Biochemist: The target is the energy transducer TonB from Flavobacteriaceae: MKYKVFLLVCIISFACFSQNPVREAIKNSNLQEIAFQLGLEPSSEQTIETSFTVDTDGTLINLKASSPYPELEMEGLNILKSVGKLQPREVGGELVTQDINLPIVFTVESKQSRLYRLRKVARRKQIEN

The starting binder is a nanobody: QVQLVESGGGSVQPGGSLRLSCVVSGYTDDIAYVGWFRQVPGKGLEWVSGITRISGKTYYADSVKGRFTISQDNAKNTVYLQMNSLKPEDTAMYYCAADDIFLPGDIDLDYWGKGTQVTVSS

Here is the predicted structure of the unmutated complex.
């Protein structure tokens, strides 16, 4: 186990809701727009290799990201910076540092899926007014 | 809309084997990852294994490395979990789930199956 994961309990069915700060940071990132501007092939797989340390207070330090594309590499760093604090690892009742290697694997969205995503974002803004 | 249906669960003696299947249907073009998870009653969800759809790279929790093998047949949109050398502590409800991104060990995925029971006892 490389890092702690947030859990939610489902009451009615197995539909679970949880908030993982790393997942939320990725979902709110510019990865798909950057991939589009780079002309990366729709439906292709892209990986950003990241690493970081979760300090005993939950702060992320020693942030690193690697990608063949500098724009994705920088966005990987931006994602890590936007996460905030994570729950530190506990061993024997004590909080310890933990080094994490985290591949971010994503599929470049299709043109059809891009239009759907952009329409969905506009609907959320209307609801949140 | 993505749907997942697990099958292949059952009862087996310690040391035995089972093969779970997860059929993924619907709009799958954006799915990057399928994972297997398990839950013992009264315990939280545990990530077991996962596979990336395009590159086929596989990942395993330490508790199952060397005993479980994940694989896929993309022509059938099916992901498999071959479980060998089963132990009583592997007894759980097993779920498959899918998402458009992969984070190792993450349980926050968009699409979930209903589960299939695996029971390991004499």
């Amino acid at each position: 186990m490389k890092y702690k994961v947030f859990l939610l309990v489902c009451i009615i069915s197995f539909a679970c809701f949880s908030q993982n700060p790393v997942r939320e940071a990725i979902k709110n990132s510019n990865l798909q727009e950057i991939a589009f501007q780079l002309g990366l092939e729709p439906s292709s797989e892209q990986t950003i290799e990241t690493s970081f340390t979760v300090d005993t207070d939950g702060t992320l330090i020693n942030l690193k990201a690697s990608s063949p594309y500098p724009e994705l590499e920088m966005e990987g760093l931006n994602i890590l910076k936007s996460v905030g604090k994570l729950q530190p690892r506990e061993v024997g009742g004590e909080l310890v540092t933990q080094d994490i290697n985290l591949p971010i694997v994503f599929t470049v969205e299709s043109k059809q899926s891009r239009l759907y995503r952009l329409r969905k974002v506009a609907r959320r803004k209307q609801i949140e007014n | 809309q993505v749907q997942l249906v697990e099958s292949g669960g059952g009862s087996v003696q310690p040391g035995g084997s089972l093969r779970l299947s997860c059929v993924v249907s619907g709009y799958t073009d954006d799915i990057a990852y399928v994972g297997w998870f398990r839950q013992v009653p009264g315990k939280g969800l545990e990530w077991v294994s996962g596979i990336t759809r395009i590159s086929g790279k596989t990942y395993y929790a330490d508790s199952v490395k060397g005993r479980f093998t994940i694989s896929q047949d993309n022509a059938k949109n099916t992901v498999y979990l071959q479980m060998n050398s089963l132990k009583p502590e592997d007894t759980a409800m097993y779920y498959c789930a899918a998402d458009d991104i992969f984070l190792p060990g993450d349980i926050d995925l968009d699409y979930w199956g209903k589960g299939t029971q695996v029971t390991v006892s004499s």

Where do they meet?

Structural biologist: Numbering each chain sequentially, the nanobody's CDR3 lies against the target helix bearing V22, R23, I26 and K27, and the strand around target V105. CDR2 reaches target S44 and E45, while CDR1 meets target F106 and S113. All structures and outcomes here come from computation, not experiment.

Biochemist: What does I101L do in CDR3?

Structural biologist: The modelled interaction gets stronger, making this variant the current lead. Isoleucine touches target I26 and K27, leucine only I26. The pose shifts: binder D99 loses its salt bridge to target K27, while CDR1 gains contacts with target S43 and S110. Moving the side chain's branch point may let the nanobody settle better.

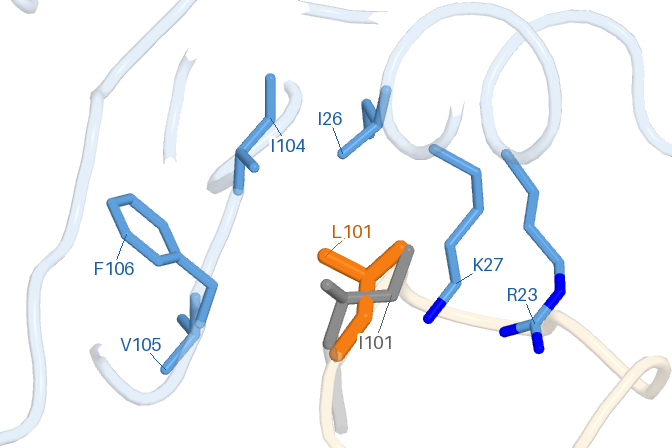
I101L near target I26 and K27, with the old side chain gray, the new one orange and target residues blue. Here and below, any dashes link polar atoms that lie close in one sampled model; the text counts only contacts that most of the models share.

Biochemist: How about I54Y in CDR2 with D106N in CDR3?

Structural biologist: The pair is predicted to be harmful, so the lead stands. Tyrosine rests against target S43 and E45 instead of S44 and E45. Asparagine keeps the hydrogen bond to target N20 but, being neutral, gives up the salt bridge to target R23. Binder D30 also loses hydrogen bonds. Either mutation could be responsible.

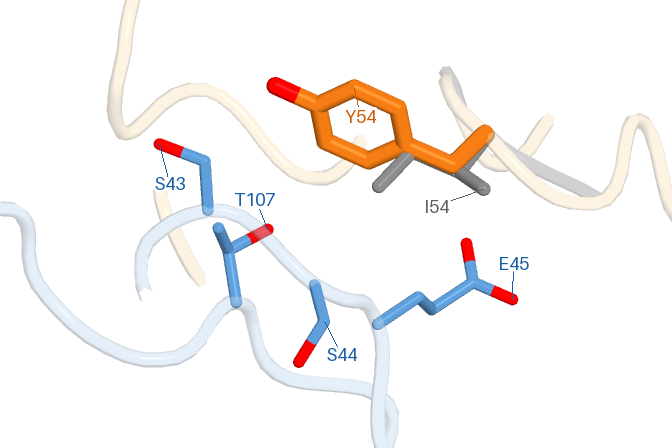
I54Y beside target S43, S44 and E45.

Biochemist: And I107V in CDR3?

Structural biologist: It scores level with the current lead and is not kept. Neither side chain makes lasting contact with the target. The salt bridge from binder D106 to target R23 disappears here too, suggesting it is not decisive alone.

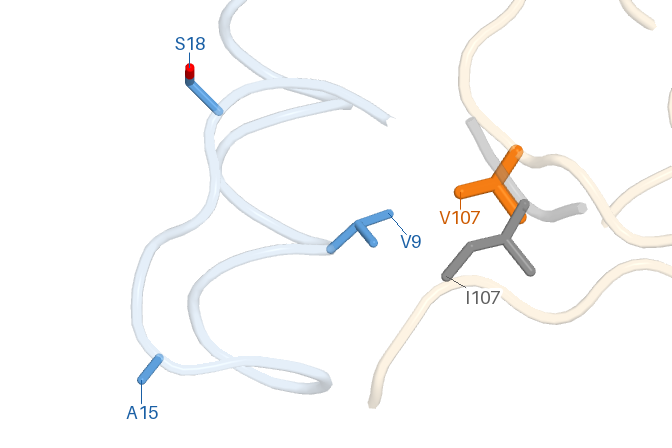
I107V with target V9, A15 and S18.

Biochemist: What happens with S55N in CDR2?

Structural biologist: The modelled interaction gets weaker, so serine stays. Both residues hydrogen-bond to target E45 through backbone and side chain, and asparagine also presses against it. Binder T52 gains contacts, but binder I54 leaves target S44 and CDR1 loses contacts with target T107 and S110. The extra bulk may unsettle its neighbours.

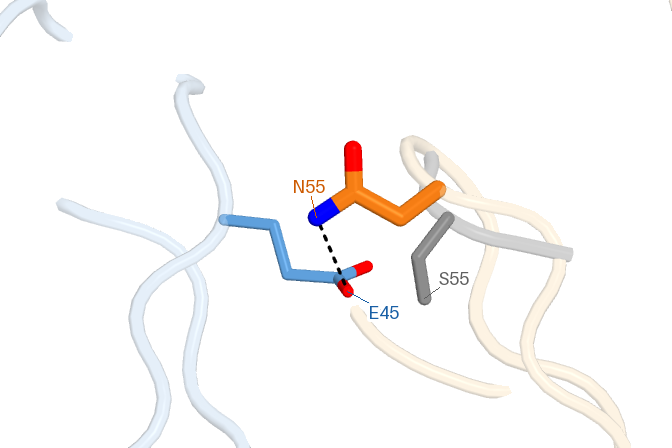
S55N beside target E45.

Biochemist: What about S55T?

Structural biologist: Threonine is expected to hurt and is dropped. It preserves both hydrogen bonds to target E45 and adds packing there, so the contacts do not explain the decline. Perhaps even one extra methyl group crowds this spot.

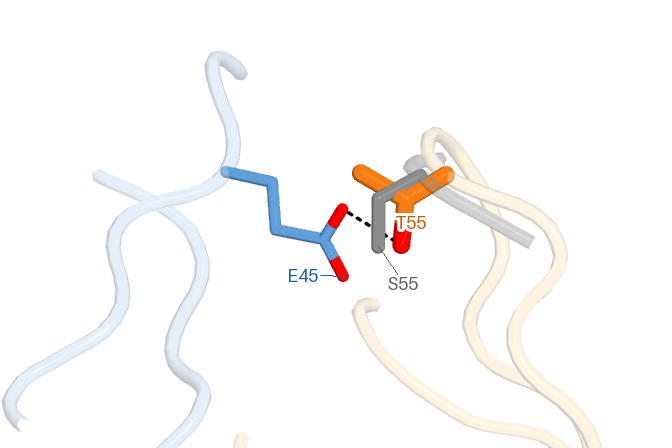
S55T beside target E45.

Biochemist: How do Y27N in CDR1 and L103I in CDR3 fare together?

Structural biologist: They score above the current lead, and both carry forward. Tyrosine packs and hydrogen-bonds with target S110 and Q112, whereas asparagine only grazes Q112. Isoleucine keeps leucine's contacts with target V22, R23, I26, L102 and I104, a largely hydrophobic patch. The pose shifts, bringing binder T52 against target V105. Neither mutation can be credited separately.

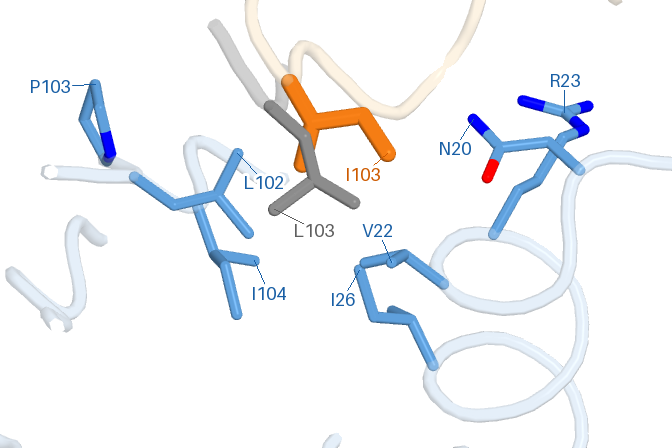
L103I among target V22, R23, I26, L102 and I104.

Biochemist: What does A32V do in CDR1?

Structural biologist: It is predicted to be helpful and joins the current lead. Alanine packs only against target F106, while valine also reaches target E45 and V105, keeping the backbone hydrogen bond to target T107. Its two extra methyl groups plausibly fill spare room. As the pose adjusts, binder I54 gains a backbone hydrogen bond to target E45, and binder I31 loses one to target T107.

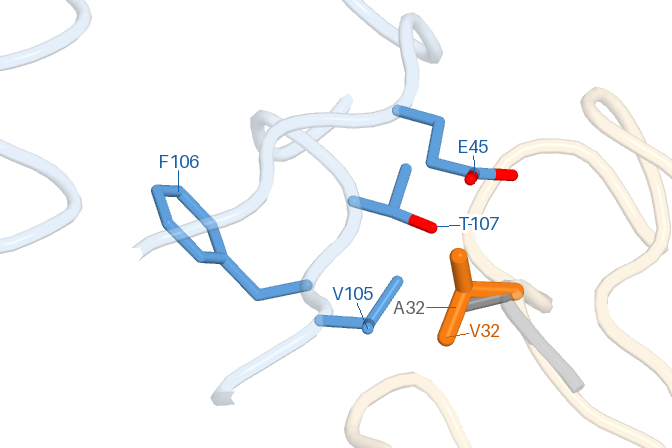
A32V with target E45, V105, F106 and T107.

Biochemist: And F102L in CDR3?

Structural biologist: This variant scores far below the current lead and is discarded. Phenylalanine lies against target V105, with a hydrogen bond joining their backbones. Leucine yields no reliable docking arrangement, so its contacts are unknown. The broad ring may help hold that backbone pairing in place.

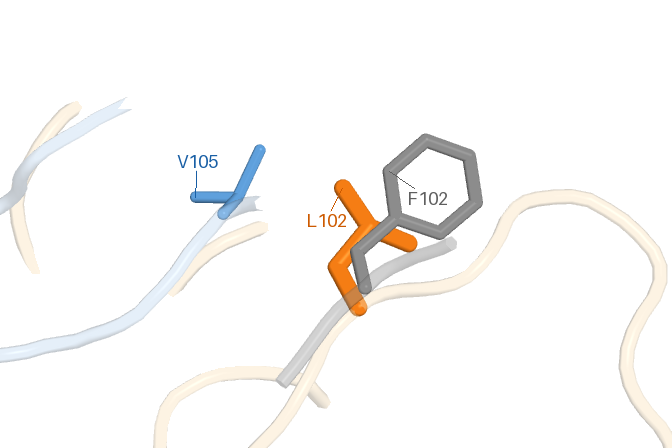
F102L beside target V105.

Biochemist: What about I103V in CDR3?

Structural biologist: The modelled interaction gets much weaker, so isoleucine remains. In the current lead it touches target V22, R23, I26 and I104, but valine touches only target L102. One carbon shorter, it seems unable to span the gap from strand to helix.

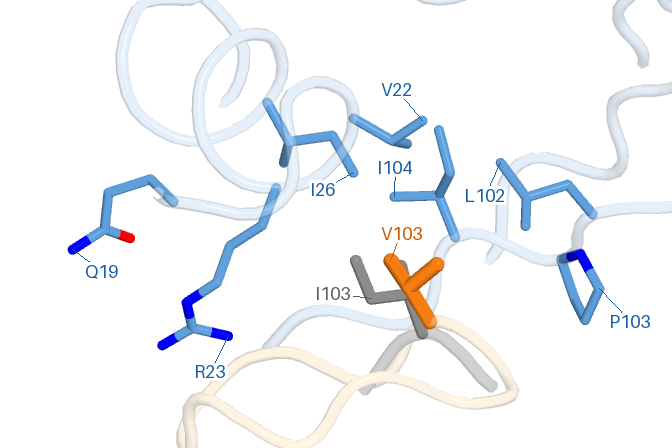
I103V among target V22, R23, I26, L102 and I104.

Biochemist: How does I54K with S55N fare in CDR2?

Structural biologist: The combination is expected to hurt and is left behind. Lysine keeps isoleucine's packing and backbone hydrogen bond with target E45, but loses target S44 and forms no salt bridge despite the nearby acid. Asparagine retains serine's hydrogen bonds and adds packing on target E45. S55N is already unfavourable alone in an earlier lead, so lysine's share is unclear.

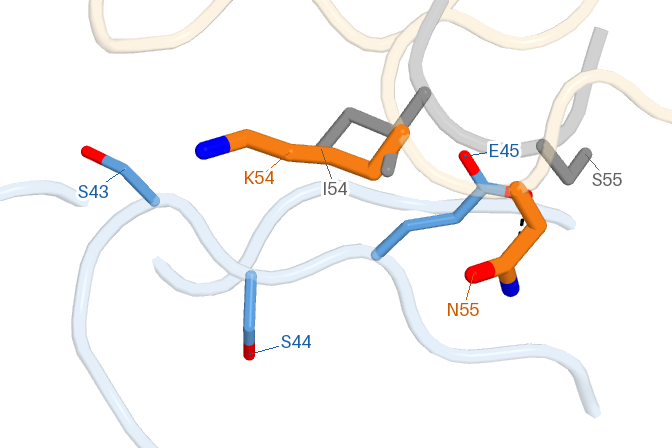
I54K and S55N near target S43, S44 and E45.

Biochemist: What does I107V do in the current lead?

Structural biologist: It is predicted to be harmless, but brings no gain and is not adopted. Isoleucine now touches target C16. With valine the pose moves and that contact goes, suggesting it contributes little.

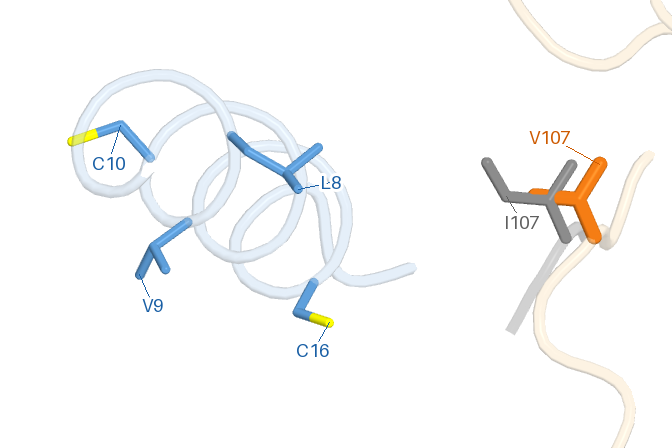
I107V with target L8, V9, C10 and C16.

Biochemist: And I103T in CDR3?

Structural biologist: Threonine scores far below isoleucine, leaving the lead unchanged. In a shifted pose, it touches target L102 and I104 but loses V22, R23 and I26 on the helix. Like valine it is probably too short, and its hydroxyl is a poor match for hydrophobic surroundings.

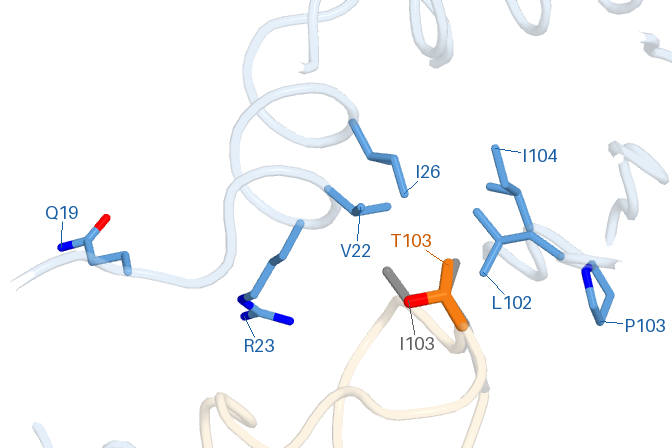
I103T among target V22, R23, I26, L102 and I104.

Biochemist: What happens with D30E in CDR1?

Structural biologist: It is predicted to be very harmful, so aspartate stays. Aspartate's backbone hydrogen-bonds to target T107, and its side chain to target S110 and S113. With glutamate, the complex cannot be placed with confidence. The charge is unchanged, so the added length probably disrupts this network.

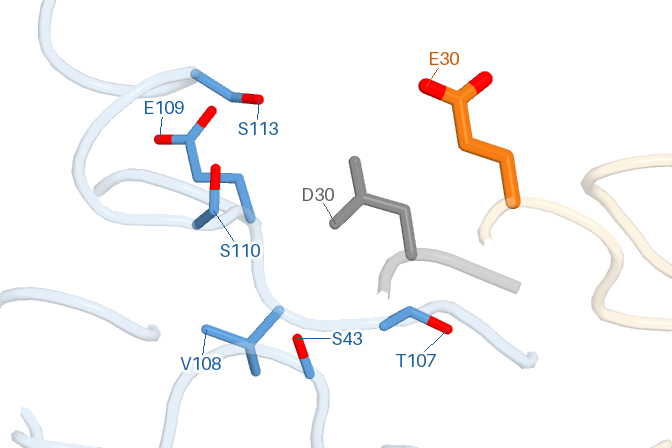
D30E near target T107, S110 and S113.

Biochemist: How about T58I in CDR2?

Structural biologist: The modelled interaction is essentially unchanged, and the mutation is not kept. Although the pose shifts, neither residue consistently touches the target, which may explain why swapping polar for hydrophobic matters so little.

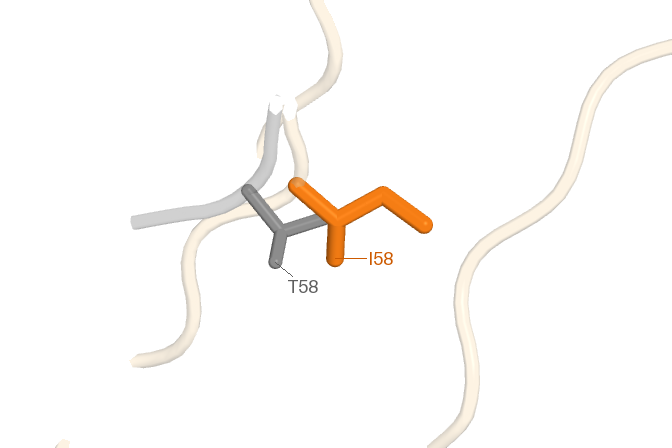
T58I, with no target residue close enough to draw.

Biochemist: And F102I in CDR3?

Structural biologist: Isoleucine is expected to hurt badly, so phenylalanine stays. As with leucine, no dependable pose emerges to compare with the original packing and backbone pairing at target V105. Hydrophobicity alone seems insufficient, and the ring's size or shape may matter.

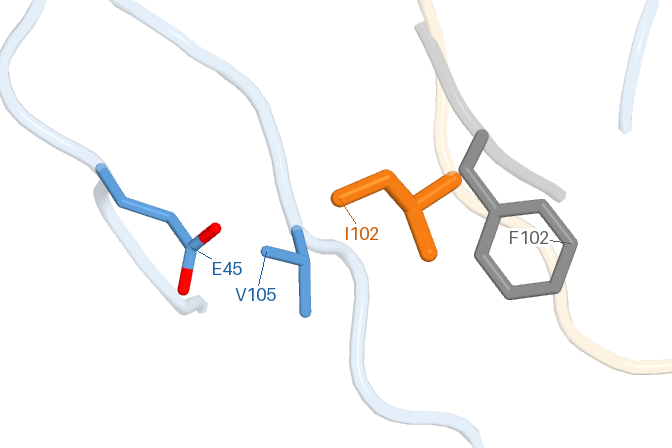
F102I near target E45 and V105.

Biochemist: Which design is best overall?

Structural biologist: The one carrying Y27N, A32V, I101L and L103I, which scores far above the start and has a confidently predicted interface: QVQLVESGGGSVQPGGSLRLSCVVSGNTDDIVYVGWFRQVPGKGLEWVSGITRISGKTYYADSVKGRFTISQDNAKNTVYLQMNSLKPEDTAMYYCAADDLFIPGDIDLDYWGKGTQVTVSS

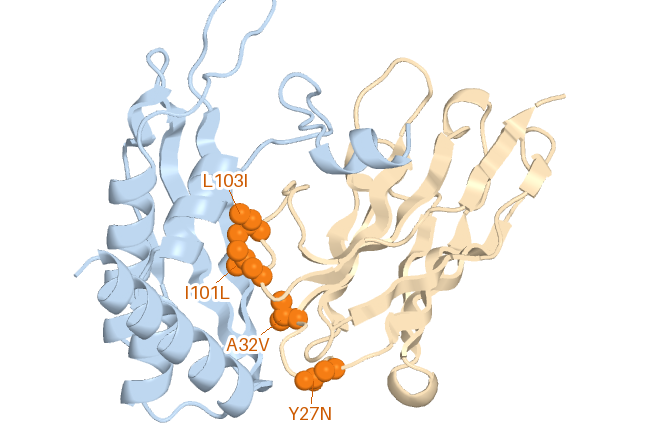
The final complex, with the target pale blue, the binder pale orange and side chains that differ from the start as orange spheres.

Biochemist: So what does this target want from a binder?

Structural biologist: The predictions favor a hydrophobic CDR3 core: binder L101 against target I26, an aromatic F102 against target V105, and I103 long enough to reach the helix. Binder D99, D100, D106, D108 and D110 supply salt bridges to target R23 or K27, though some of these come and go without evident cost.

In the other loops, they favor a short acidic D30 for target S110 and S113, V32 packing on target V105 and F106, and a small S55 hydrogen-bonding to target E45, with I54 alongside. Binder positions 58 and 107 tolerate the swaps tried. The changes to avoid are lengthening D30, enlarging S55, shortening I103 and trading the F102 ring for an aliphatic side chain.